# Sequence changes in a nanobody designed against an MmcQ/YjbR family protein

The target is an MmcQ/YjbR family DNA-binding protein from Actinomycetota.

Target sequence: MLGLDDLRAYANALPEVEEKTHFRLPSFAVRGEPFAGLERGETTAIVAVDRETAGAAVAEDPATYEEVWRNAGRPIWVGVRVRLASVPAERLRELVEAAWRNKAPNRVVAAYDAER

Starting nanobody, numbered sequentially along the chain: EVQLVESGGGVVQPGGSLRLSCAASGFTFSSYAMYWYRQAAGIERELIASISYNGGTTYVDSVKGRFTISRDNSENTMYLQMNSLRAEDTGLYYCARVRPGGLASSRSNFYWGQGTLVTVSS

Computed backbone of the complex, before any changes:
């Protein structure tokens, strides 16, 4: 089963990422923009991917993935909720990177891609 | 290619100090979190300290207040200042960076240096 150590490893492989804590739950941000974190109970993670990426994941496996919105007077897109007990490791890594790409400044993404 | 080279290990008496260095090359050092691990004989490598790209630090309880991790991005170098050394601090000290594209949470998910030996003995 995947957990905090896996999420932490995938996030910290990416440039300009820092870990933050909210009520003792890890959250990862790129240049101050949150893109991944655990939820209370630590059985699910939220990754801040775009609508298209989240939709594809849900279509792949609706038992593992769920679209997330929050209410702030109106619906605000958040990303995809991922069940850690059932998500394949490579898929979680891919979604974490996609969330990072979605939130990182373009120049940071370009520099990362140029190093690869 | 990513390369990490530790130095500064040696033999010291309990209560003594050492400063370890990790020279990094092959990547944009200033953009990545860096880690110090240590390995005592017969034990798995253990994380002891981390430093984020912007300087935030973490330490395991056994080294808090005695060890200080730092980085100099202009020199592509990470440091570990070790004070008030104890016999239990003896081991190989490794610097590390998380490796992109790993398939599982494991030591294969890191780039490692070769290690520098610290021996604390009376």
């Amino acid at each position: 089963m995947l957990g905090l150590d896996d999420l932490r490893a995938y996030a910290n492989a990416l440039p300009e990422v820092e870990e933050k804590t909210h009520f003792r739950l890890p959250s990862f941000a790129v240049r101050g923009e949150p893109f991944a974190g655990l939820e209370r109970g630590e059985t699910t993670a939220i990754v801040a991917v775009d609508r298209e990426t989240a939709g594809a994941a849900v279509a792949e496996d609706p038992a593992t993935y769920e679209e997330v919105w929050r209410n702030a007077g109106r619906p605000i897109w958040v990303g995809v909720r991922v069940r850690l007990a059932s998500v394949p490791a490579e898929r979680l890594r891919e979604l974490v990177e996609a969330a990072w790409r979605n939130k990182a400044p373009n120049r940071v993404v370009a520099a990362y891609d140029a190093e690869r | 290619e990513v390369q990490l080279v530790e130095s500064g290990g040696g033999v010291v008496q309990p209560g003594g100090s050492l400063r370890l260095s990790c020279a990094a090359s092959g990547f944009t050092f200033s953009s990545y979190a860096m880690y110090w691990y240590r390995q005592a004989a017969g034990i798995e490598r253990e994380l002891i300290a981390s430093i984020s790209y912007n300087g935030g630090t973490t330490y395991v309880d056994s080294v808090k207040g005695r060890f200080t991790i730092s980085r100099d991005n202009s020199e592509n170098t990470m440091y570990l200042q070790m004070n008030s050394l104890r016999a239990e601090d003896t081991g190989l000290y490794y610097c590390a960076r998380v490796r992109p594209g790993g398939l599982a949470s494991s030591r294969s998910n890191f780039y490692w240096g070769q290690g520098t030996l610290v021996t604390v003995s009376s």

All structures and effects on binding described here are computed, not measured.

1. Y32R+Y53L+G102M alters all three CDRs. In the starting binder, Tyr32 (CDR1) lies against target Ala13, Leu14 and Pro15 and hydrogen-bonds to Glu115, Tyr53 (CDR2) covers target Glu16, Val17 and Glu18, and Gly102 (CDR3) grazes target Tyr10 and Arg93. The variant ranks far worse and has no reliable pose. Losing both aromatic rings is a plausible cause.

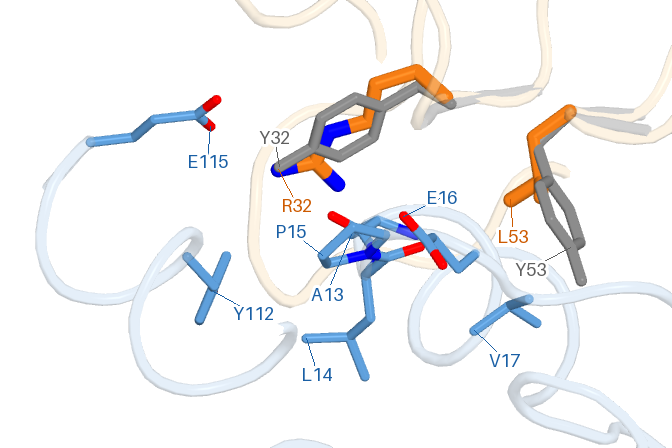
Y32R+Y53L on the earlier pose near target Pro15, Glu16 and Glu115, with old side chains gray, new ones orange and target residues blue. Only one of the repeated predictions is pictured each time, with dashes for its possible hydrogen bonds; only those that persist from model to model count as bonds in the text.

2. In S31K+P100L+G101Q, the replaced Ser31 (CDR1) contacts target Pro15 and hydrogen-bonds to Glu16 through both backbone and side chain. In CDR3, Pro100 lightly touches target Ala13 and Tyr112, and Gly101 target Arg93. The changes are predicted to weaken binding greatly. The binder cannot be placed confidently, perhaps because lysine cannot reproduce serine's short-range hydrogen bond.

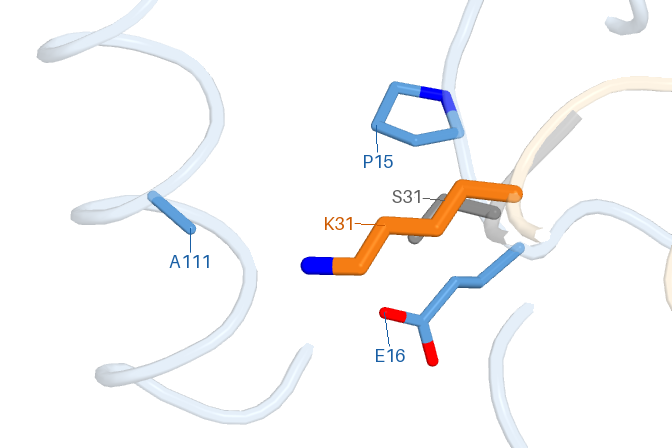
S31K beside target Pro15, Glu16 and Ala111.

3. Y32V+A33S removes the ring lying on target Ala13 to Pro15 and adds a hydroxyl to neighboring binder Ala33, which just reaches target Asn12. This is a far poorer predicted binder, without a dependable pose. Valine may be too short to replace the ring, though the serine could also contribute.

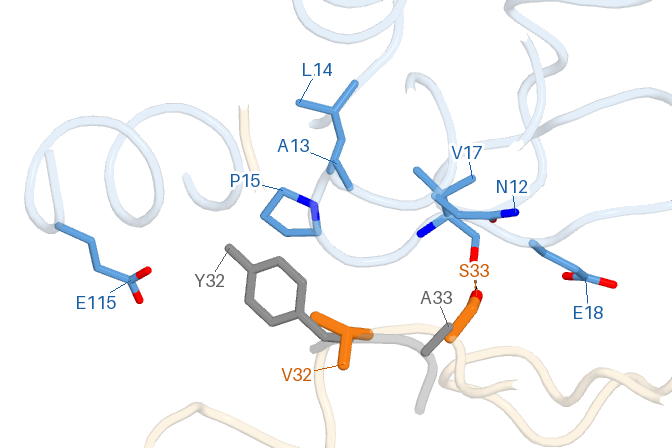
Y32V+A33S with target Asn12 to Pro15 and Glu115.

4. T28D+Y32R+Y53H replaces the same two tyrosines as the first variant, along with CDR1 Thr28, which hydrogen-bonds to target Glu115. It ranks far below the start, and its placement is uncertain. Besides the lost tyrosine packing, repulsion between aspartate and that glutamate may be involved.

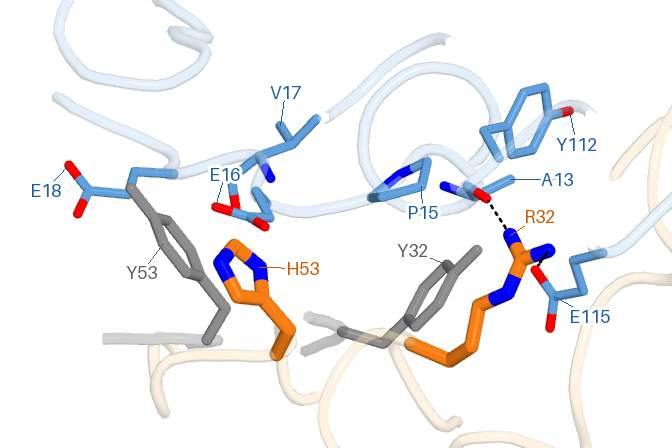
Y32R+Y53H near target Pro15 to Glu18 and Glu115.

5. Y32D+Y53R+N54D exchanges those tyrosines together with CDR2 Asn54, a hydrogen-bond partner of target Glu18. The combination is predicted to be strongly deleterious. No convincing complex forms, possibly because both aspartates would sit near target glutamates.

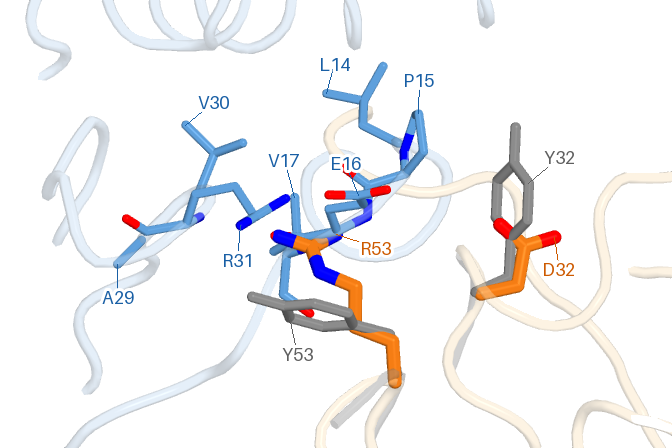
Y32D+Y53R on the earlier pose, near target Leu14 to Val17 and Arg31.

6. R97Y changes a residue at the base of CDR3 that only brushes target Ala13. It ranks worse and gives no reliable pose. So slight a contact does not explain the loss, and the start remains the best design so far.

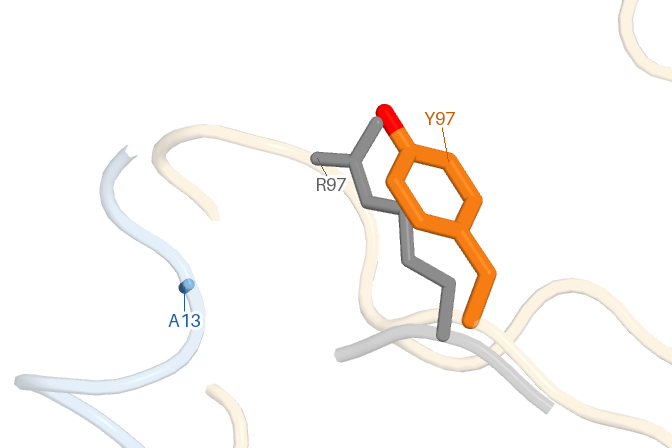
R97Y beside target Ala13.

7. S52V+A104P changes CDR2 Ser52, which has no stable target contact, and CDR3 Ala104, which grazes target Tyr10. The pair is predicted to strengthen binding greatly and is carried forward. Val52 now rests on target Asn12, and Pro104 on target Ala9 and Tyr10. Binder Tyr32 trades target Leu14 for Tyr112, binder Ala33 and Asn54 settle against target Asn12 and Glu18 respectively, and binder Thr28 loses its hydrogen bonds to Glu115. Added nonpolar surface against the target helix and a stiffer CDR3 may both help, but their shares cannot be separated.

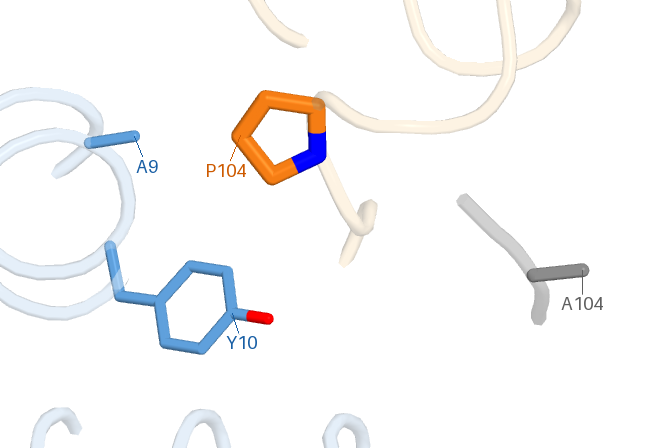
A104P at target Ala9 and Tyr10, with the old binder laid onto the new pose.

8. R97H+P104W replaces binder Arg97, now salt-bridged to target Glu115, and the proline on target Ala9 and Tyr10. The variant is far inferior to the best design so far by the score, and its pose is unresolved. Histidine probably cannot maintain the salt bridge, and tryptophan may be too bulky.

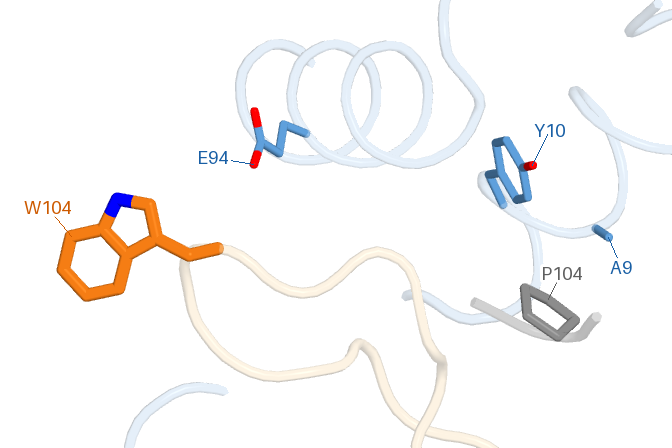
P104W on the earlier pose, near target Ala9, Tyr10 and Glu94.

9. G56S adds a small polar side chain at a CDR2 position with no persistent target contact. It ranks better and is retained. Ser56 also makes no lasting contact, so the interface does not explain the gain.

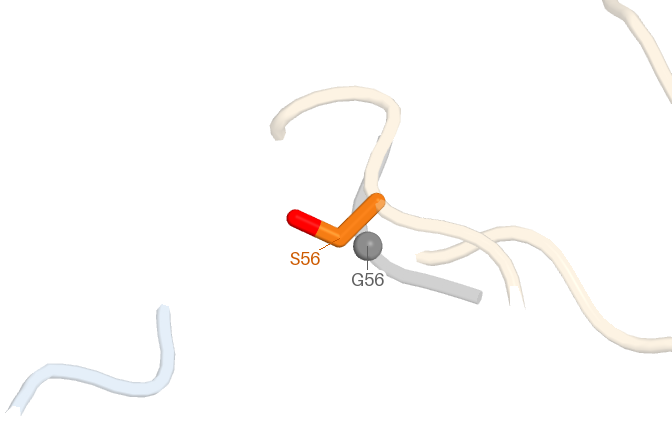
G56S, with no target residue close enough to be drawn.

10. A33Q lengthens the CDR1 side chain that sits on target Asn12. This single change is predicted to weaken binding greatly. Gln33 only skims target Asn12 and Val17, and the pose shifts. Despite new contacts elsewhere, binder Tyr32, Val52 and Tyr53 lose their packing against target Tyr112, Asn12 and Glu18 respectively. The site apparently lacks room for glutamine.

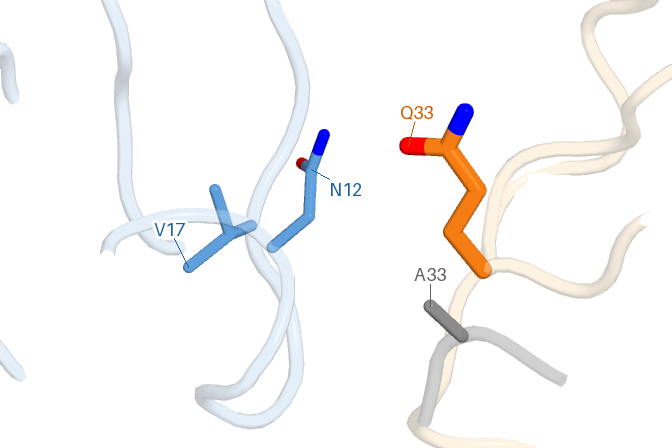
A33Q beside target Asn12 and Val17.

11. P104L puts a flexible, branched side chain in place of the ring on target Ala9 and Tyr10. The result is a far poorer predicted binder. Leu104 makes no stable contact, and the shifted pose restores the hydrogen bonds of binder Thr28 while separating Val52 from target Asn12. This suggests that proline contributes through compact shape or backbone restraint, beyond simple hydrophobicity.

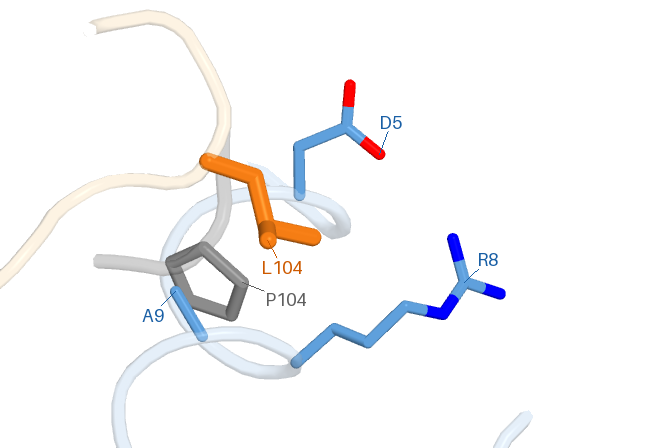
P104L near target Asp5, Arg8 and Ala9, with the old binder laid onto the new pose.

12. P100W+G102V enlarges two CDR3 residues: Pro100, now against target Tyr112, Glu115 and Arg116, and Gly102, marginally touching target Arg93. It ranks far worse, with no trustworthy pose. The loop may depend on the backbone geometry of proline and glycine, or lack space for larger residues.

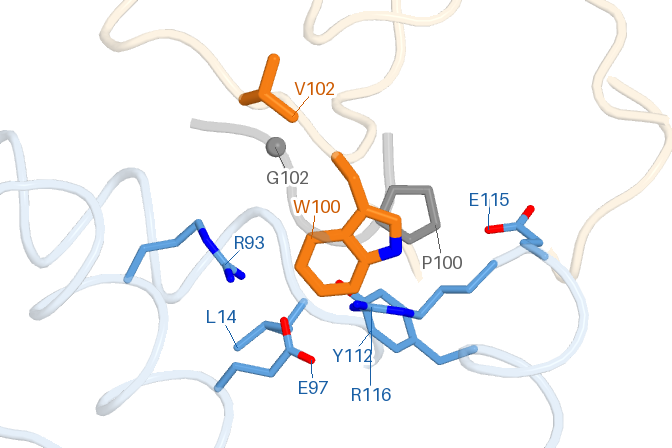
P100W+G102V on the earlier pose, near target Arg93, Tyr112, Glu115 and Arg116.

13. Y32I+Y53K+P100R replaces the tyrosine on target Pro15 and Tyr112, the tyrosine on target Glu16 to Glu18, and the proline by the target's C-terminus. The set is predicted to be deleterious. Ile32 contacts target Ala13 to Pro15, Lys53 lies along Glu16 and forms a salt bridge with Glu18, and Arg100 meets target Tyr112 and Asp113. Binder Ala33 gains a backbone hydrogen bond to Asn12, while Ser31 loses its side-chain bond to Glu16. The new polar contacts seemingly do not compensate for the lost rings.

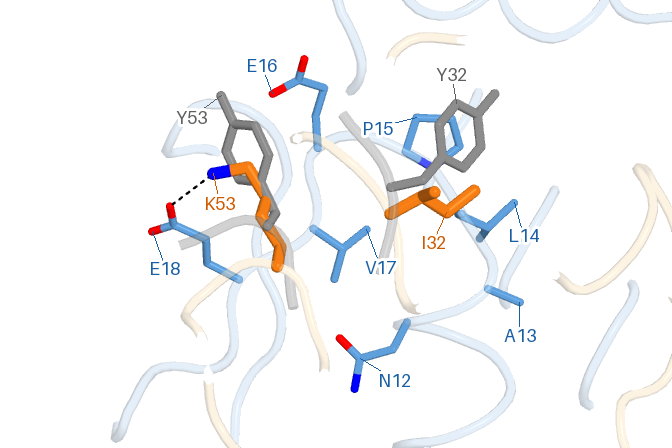
Y32I+Y53K along target Asn12 to Glu18.

14. F27V shrinks a CDR1 residue in marginal contact with target Glu115. It ranks worse. Val27 keeps that light contact, but binder Tyr32 loses its packing against target Tyr112, as does Tyr53 against Glu18. Phe27 may therefore act indirectly, by supporting the shape of CDR1.

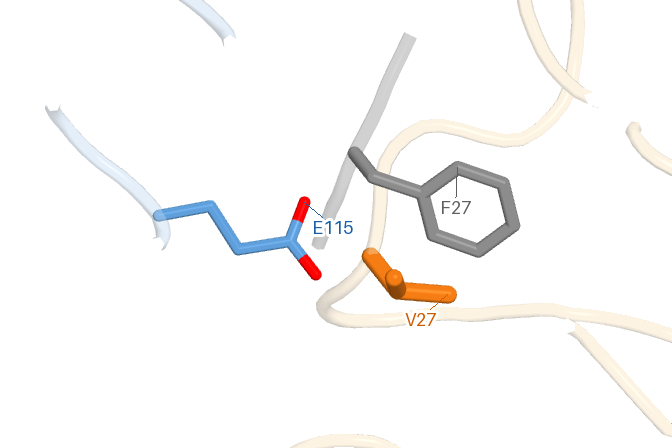
F27V near target Glu115.

15. Y53H+G101Y+P104I changes the tyrosine over target Glu16 to Glu18, the glycine whose backbone now hydrogen-bonds to target Arg93 and Tyr112, and the proline on target Ala9 and Tyr10. Binding is predicted to weaken sharply, and no pose is well defined. Given the outcome of P104L, losing the proline could suffice, although the other changes may add to the cost.

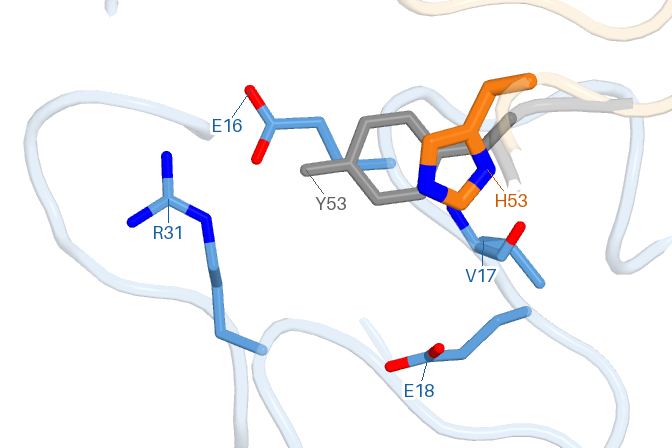
Y53H with target Glu16, Val17, Glu18 and Arg31.

16. Y32F+N54S+R107L removes the hydroxyl from the ring on target Pro15 and Tyr112, shortens the asparagine against target Glu18, and replaces CDR3 Arg107, which has no stable target contact. The combination is predicted to be beneficial and is kept. Phe32 preserves both ring contacts, Ser54 only grazes Glu18, and Leu107 stays off the target. The hydroxyl appears dispensable, but the contacts do not reveal which change brings the gain.

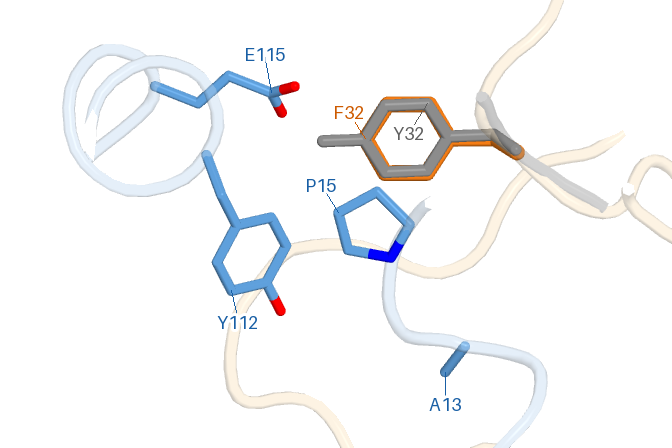
Y32F among target Ala13, Pro15, Tyr112 and Glu115.

The best design overall carries Y32F+S52V+N54S+G56S+A104P+R107L. It ranks far better than the start, and its interface is confidently predicted.

Final sequence: EVQLVESGGGVVQPGGSLRLSCAASGFTFSSFAMYWYRQAAGIERELIASIVYSGSTTYVDSVKGRFTISRDNSENTMYLQMNSLRAEDTGLYYCARVRPGGLPSSLSNFYWGQGTLVTVSS

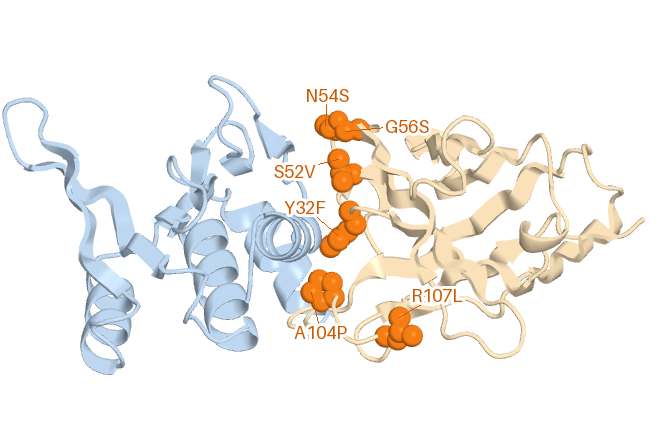
The final complex, with the target pale blue, the binder pale orange and side chains that differ from the start as orange spheres.

The predictions favor a binder that covers the target's Pro15 to Glu18 stretch with aromatic rings, phenylalanine or tyrosine at position 32 and tyrosine at 53, although neither position is varied alone. Alongside them, Ser31 hydrogen-bonds to target Glu16, and compact nonpolar residues fit the preceding target helix: Ala33 and Val52 on Asn12, Val98 on Ala13, and Pro104 on Ala9 and Tyr10.

In CDR3, the favored design keeps Pro100 against target Tyr112, Glu115 and Arg116, Gly101 for its backbone hydrogen bonds, and hydrophobic Leu103 against target Tyr10, Ala89, Glu90 and Arg93. Target Glu115 takes a salt bridge from binder Arg97 and a hydrogen bond from binder Tyr111. Outside the main contacts, binder Phe27 and Ser56 are preferred.

The predictions most clearly disfavor a long side chain at 33 and a larger residue in place of Pro104. On the less direct evidence of combined changes, they also disfavor charged residues at 32 and 53 and added bulk at 100 to 102.